# A nanobody against Gemella NrdI

The starting design is a nanobody that sits with all three CDR loops against the protein NrdI from Gemella.

Target: MKVIFFSLTGNCKRFVEMCKLPEEDVIDLWEIDYEVDFDYILITPTIGFGKVPEDVERFLGENHKHLKGVVGSGNKNWGNRFAKAAEIISEQYNVPLLMKIELHGNTKDLIKFRKIYLESVDNGEI

Starting nanobody: EVQLVESGGGLVQAGGSLRLFCAASGFAVSGRHMAWLRQAPGKRREWVAMIPRFGRTKYADSVKDRFTISRDNAKNTVSLQMNSLKPEDTAIYFCAARAGTTYSTTGEFAHWGQGTQVTVSS

Computed backbone of the complex, before any changes:
Amino acid sequence: MKVIFFSLTGNCKRFVEMCKLPEEDVIDLWEIDYEVDFDYILITPTIGFGKVPEDVERFLGENHKHLKGVVGSGNKNWGNRFAKAAEIISEQYNVPLLMKIELHGNTKDLIKFRKIYLESVDNGEI
Amino acid sequence: EVQLVESGGGLVQAGGSLRLFCAASGFAVSGRHMAWLRQAPGKRREWVAMIPRFGRTKYADSVKDRFTISRDNAKNTVSLQMNSLKPEDTAIYFCAARAGTTYSTTGEFAHWGQGTQVTVSS
């Protein structure tokens, strides 16, 4: 199980860095120039008025086969649009919405995500 | 067979502009990380601009806000618009593509053009 993140303002990148996962399992979407052949969790911000980032949409159009779950970063001040991109992705691709985090997340979020990741590595699934 | 062919190099006065083109064959430019790199006499080859398969373009600090990389998928080309050229921009400019294979081989440029000379006179 790998973790792919997309980060516009640095929040998703910071969250993943604070989780202290093995570097070989964490991939910046920017670095991907291939068709994904491994199972992964996606971490994405929400943009605009509750939209999925265009680069994330284009990536998932080619690589949704191996998507196993999604984590959303957002701002709670947006109410029902808080981390909406992850909800859209979860519904569109029928994968678990694992977490919604505010900005770069807090200590409870880090602990929760590390547990999800470690269980997914041990079990080979979410 | 993968090929990259650069064009548009030449002699230009300092403060001038030049546009380089890279024609690709054997793959789609939209499917790969594409880059421009340059090598001045006696220097190491350095990357100048990158256009990823997914995400925003990136630039070396020395060319930021002066150079623009772009992609034309219909013509299967990548271009480099170079504005406000300086004598230190004098170099052979290379177009390159990443392998775009499995994850374990990411980050290396597997395909290179022959280069095109850019000379900026003072």

Every structure and binding effect described here is computed, not measured. Numbering is sequential along each chain, with no antibody scheme.

Binder H33, M50, P52 and K58 surround target W30, while binder F54 lies among target I32, R58, F59 and E62. Binder R53 and R98 form salt bridges with target E62 and E31, respectively. Each mutant is made from and compared with the template, the best design so far.

## T106S

In CDR3, T106 rests against target Y34. Serine lowers computed binding and yields no reliable pose. Threonine's methyl group may supply useful packing.

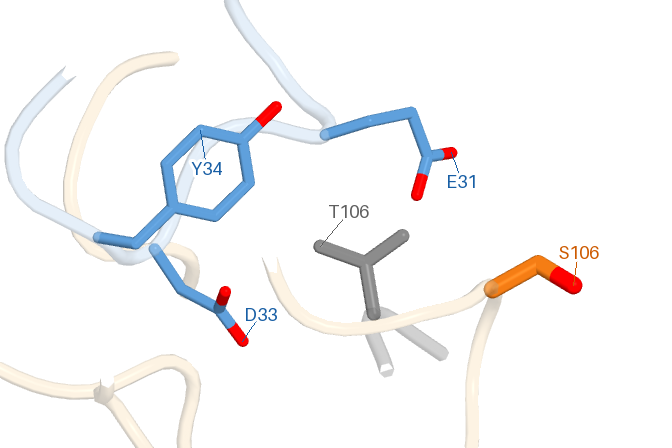
T106S near target E31, D33 and Y34, with the old side chain gray, the new orange and the target blue. Each close-up shows one of several predicted models, with close polar atoms joined by dashes; the discussion ignores those that don't recur across predictions.

## R56F and G100H

R56 in CDR2 makes a backbone hydrogen bond to target W30, and G100 in CDR3 grazes target D33 and Y34. The double mutant underperforms in silico. Its placement is uncertain, and neither mutation can be blamed alone.

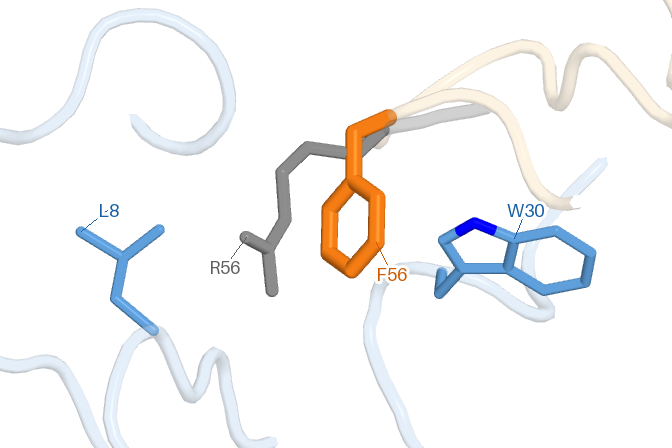
R56F beside target L8 and W30.

## F54W

F54 in CDR2 contacts target I32, R58, F59 and E62. With tryptophan, computed binding goes down. No dependable pose emerges, perhaps because the larger ring fits poorly.

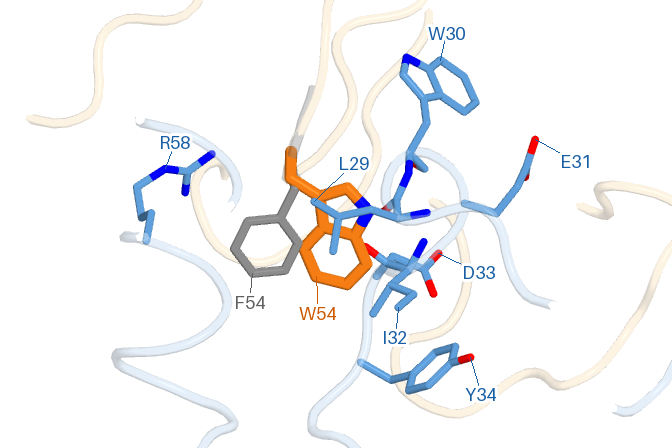
F54W near target L29, I32 and R58.

## F54V

Valine puts a small, branched side chain in the same pocket. This mutant underperforms badly in silico and has no settled pose. Valine probably cannot reach the surfaces that phenylalanine covers.

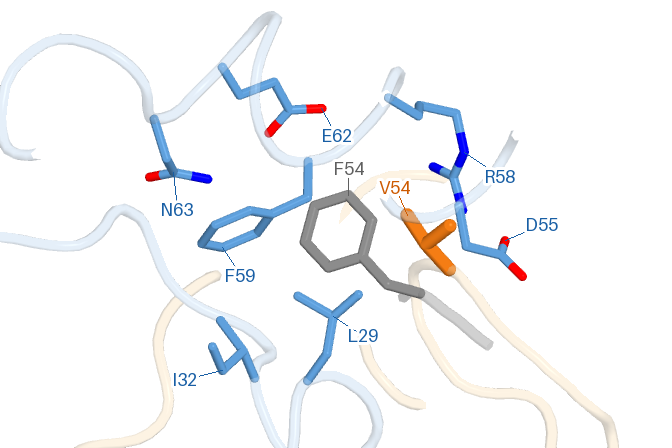
F54V near target I32, R58 and F59.

## T102P

T102 in CDR3 only brushes target Y34 and D37. Computed binding goes up with proline, and this mutant becomes the template.

P102 lies against target Y34, which binder Y103 leaves. Binder R53 gains contact with that tyrosine and a hydrogen bond to the target's D33 backbone, while binder R56 gains a salt bridge with target D55. Proline may stiffen the loop while offering a nonpolar face to the aromatic ring.

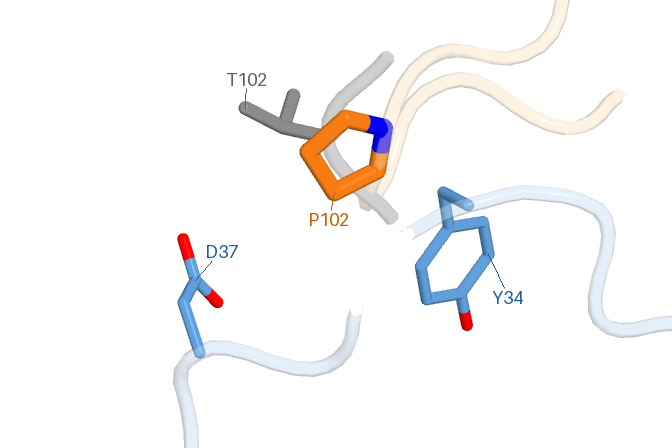
T102P beside target Y34 and D37.

## M50V and F54W

In CDR2, M50 touches target W30, and the F54 pocket now includes target L29. Mutating both sends computed binding sharply down, with no trustworthy pose. Lost packing and a crowded pocket could both contribute.

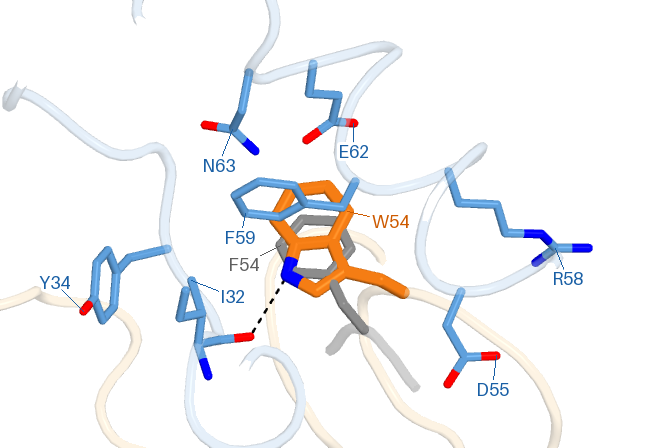
F54W near target I32, R58 and F59.

## F54H and R98K

F54 occupies its largely nonpolar pocket, and R98 in CDR3 pairs with target E31. The mutant falls far below the template in silico and cannot be placed reliably. Histidine is more polar than phenylalanine, and lysine lacks arginine's flat hydrogen-bonding head; either difference might matter.

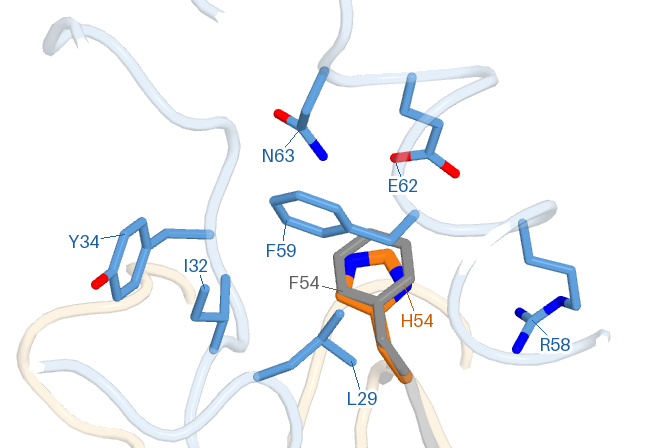
F54H near target L29, I32 and F59.

## P52D and Y103F

P52 in CDR2 lies against target W30, while Y103 in CDR3 now hydrogen-bonds to target D37. Computed binding drops steeply, leaving the pose unresolved. Charge beside the tryptophan or loss of the tyrosine hydroxyl could be responsible.

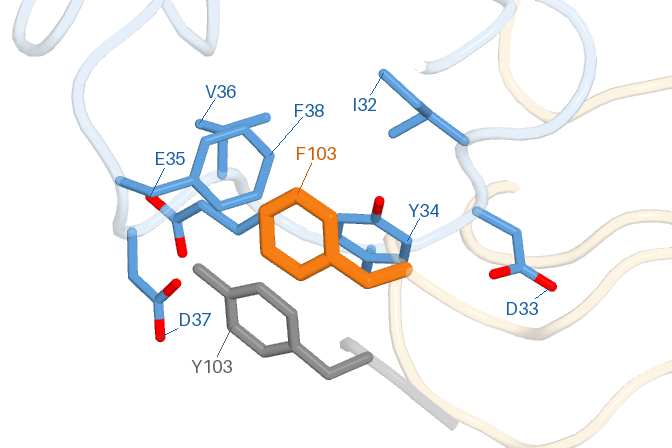
Y103F near target Y34, D37 and F38.

## G31K and R56P

G31 in CDR1 skims target D33. R56 touches target L8, forms a salt bridge with target D55 and bonds through its backbone to target W30. The pair outperforms the template by a wide margin in silico, and both mutations are carried forward.

K31 still only skims the target, whereas P56 keeps the backbone bond and adds packing against target W30. The salt bridge goes, as do the bonds from binder H33 and R53 to the target backbone and H33's contact with target E31. Proline may brace CDR2 around the tryptophan, and lysine may suit the acidic surroundings, but their contributions are not separated.

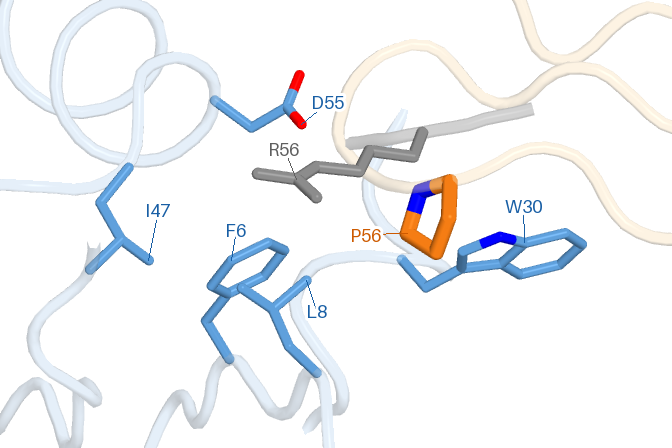
R56P near target L8, W30 and D55.

## R98Y

R98 holds its salt bridge to target E31. Tyrosine here cuts computed binding heavily, and no convincing pose remains. This single mutation suggests that the charge pair matters, although the ring's shape may also interfere.

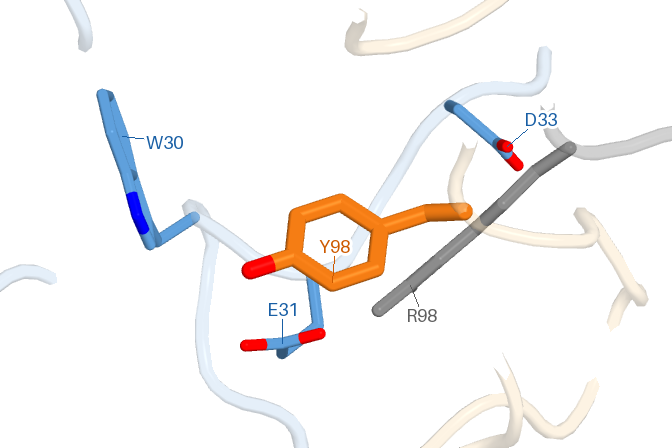
R98Y beside target W30, E31 and D33.

## F54W on the current template

F54 now contacts target L29, I32, R58 and F59. The tryptophan mutant underperforms severely in silico, again without a clear pose. The changes in the surrounding loops apparently make no room for a larger ring.

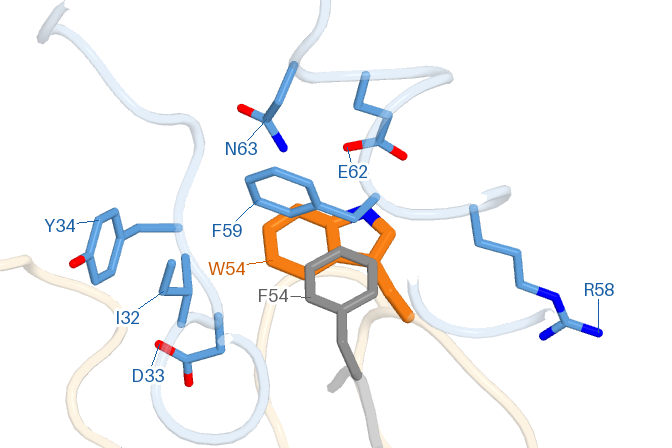
F54W among target I32, R58, F59 and E62.

## P52Y

P52 presents its compact ring to target W30. With tyrosine, computed binding goes far down and the pose is uncertain. Added bulk or lost backbone restraint may disturb CDR2.

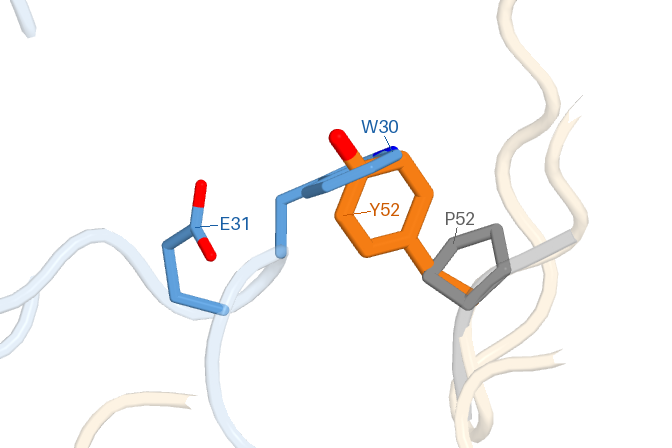
P52Y beside target W30 and E31.

## Y103Q

In this template, Y103 has no persistent target contact. The glutamine mutant outperforms it in silico and becomes the new template. Q103 also lacks a lasting partner, but binder T106 gains a hydrogen bond to target E31. Any benefit therefore seems indirect, perhaps through the way CDR3 settles.

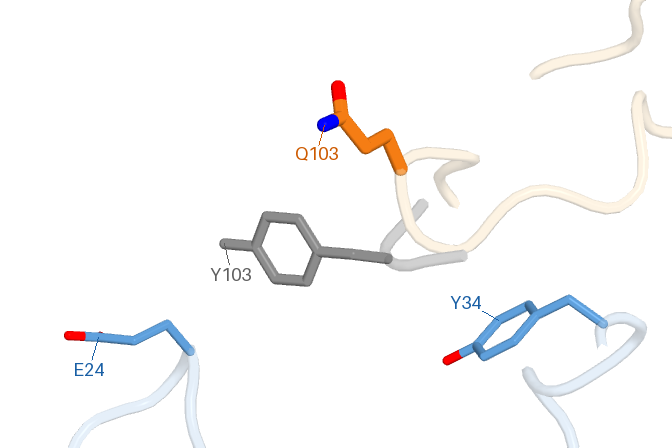
Y103Q with target E24 and Y34.

## P52L and R53A

P52 contacts target W30. Its neighbor R53 touches target D33, pairs with target E62 and bonds through its backbone to target R58. Computed binding plunges, and the mutant has no well-defined placement. Losing the proline's shape, the arginine's charge or both could explain this.

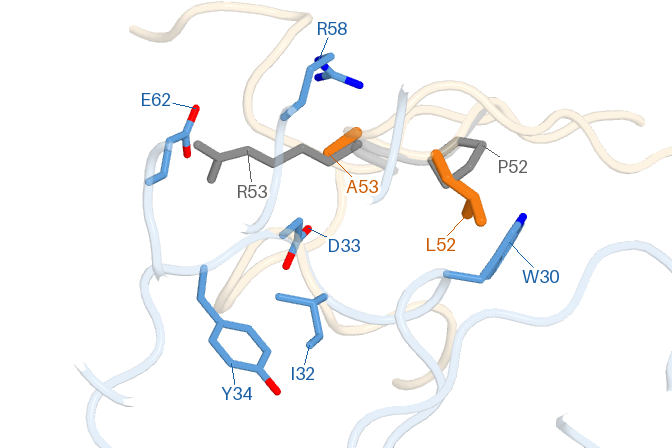
P52L and R53A near target W30, D33, R58 and E62.

## F54H

F54 sits against target L29, R58 and F59. Histidine, this time alone, underperforms greatly in silico and gives no credible pose. Taken with valine and tryptophan, this suggests that the pocket selects for both size and nonpolar character.

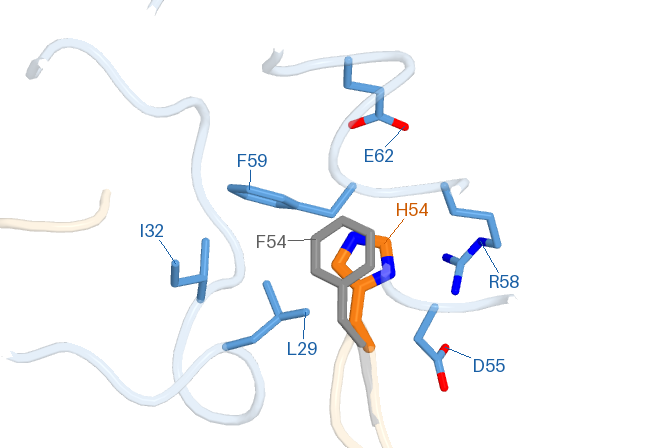
F54H among target L29, R58 and F59.

## P56L

P56 holds target W30 through packing and a backbone hydrogen bond. Leucine brings a large fall in computed binding.

L56 touches target E54 instead. Binder H33 and P52 also lose target W30, and binder R53 loses its bond to target R58. New contacts form with target I32 and D33 but apparently do not compensate. Proline's geometry probably matters more here than hydrophobicity alone.

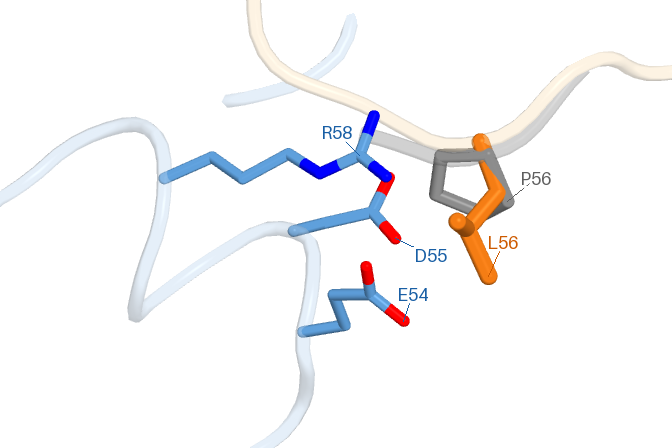
P56L near target E54, D55 and R58.

## R98T and T106Y

R98 and T106 both hydrogen-bond to target E31, with the arginine also supplying a salt bridge. The double mutant trails the template by far in silico, and its pose is undetermined. A likely reason is the loss of their shared hold on that glutamate.

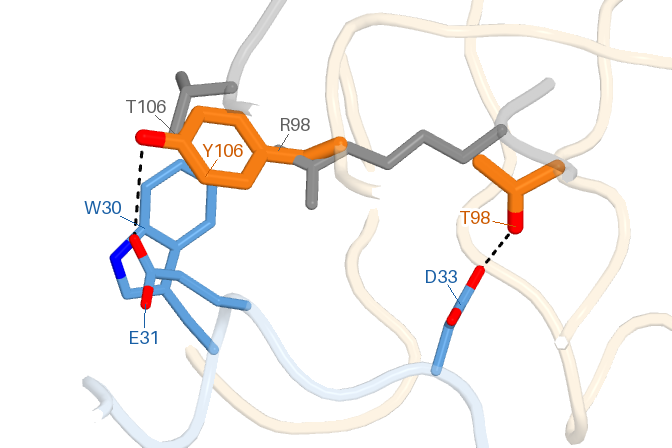
R98T and T106Y near target W30, E31 and D33.

## The best design: G31K, R56P, T102P and Y103Q

This design far outperforms the starting nanobody in silico, and its interface is predicted with confidence.

Final sequence: EVQLVESGGGLVQAGGSLRLFCAASGFAVSKRHMAWLRQAPGKRREWVAMIPRFGPTKYADSVKDRFTISRDNAKNTVSLQMNSLKPEDTAIYFCAARAGTPQSTTGEFAHWGQGTQVTVSS

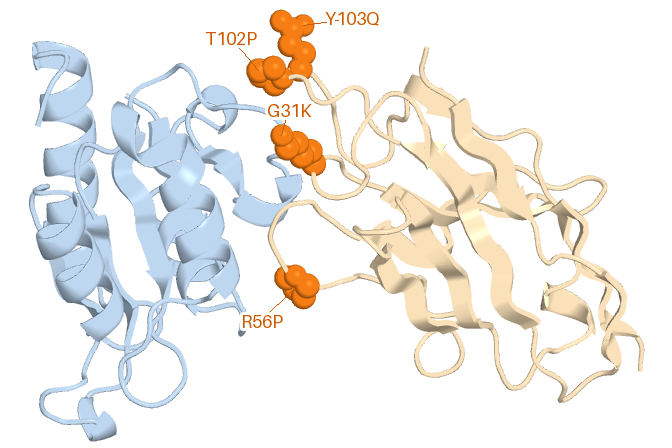
The final complex, with the target pale blue, the binder pale orange and the mutated side chains as orange spheres.

## What this target wants from a binder

The predictions favor close packing around target W30 by binder H33, M50, P52, P56 and K58, with compact, rigid prolines at 52 and 56. They favor phenylalanine at binder position 54, against target L29, R58 and F59, and proline at 102, against target Y34.

The target's acidic residues call for complementary partners: binder R53 for target E62, and binder R98 with the hydroxyl of T106 for target E31. The evidence for R98 is more direct, since R53 is mutated only in a pair. Glutamine is preferred to tyrosine at binder position 103, despite making no stable contact.

For predicted binding, avoid a smaller, larger or more polar residue at binder position 54, bulky replacements for P52 and P56, loss of the charge at 98, and trimming T106 to serine.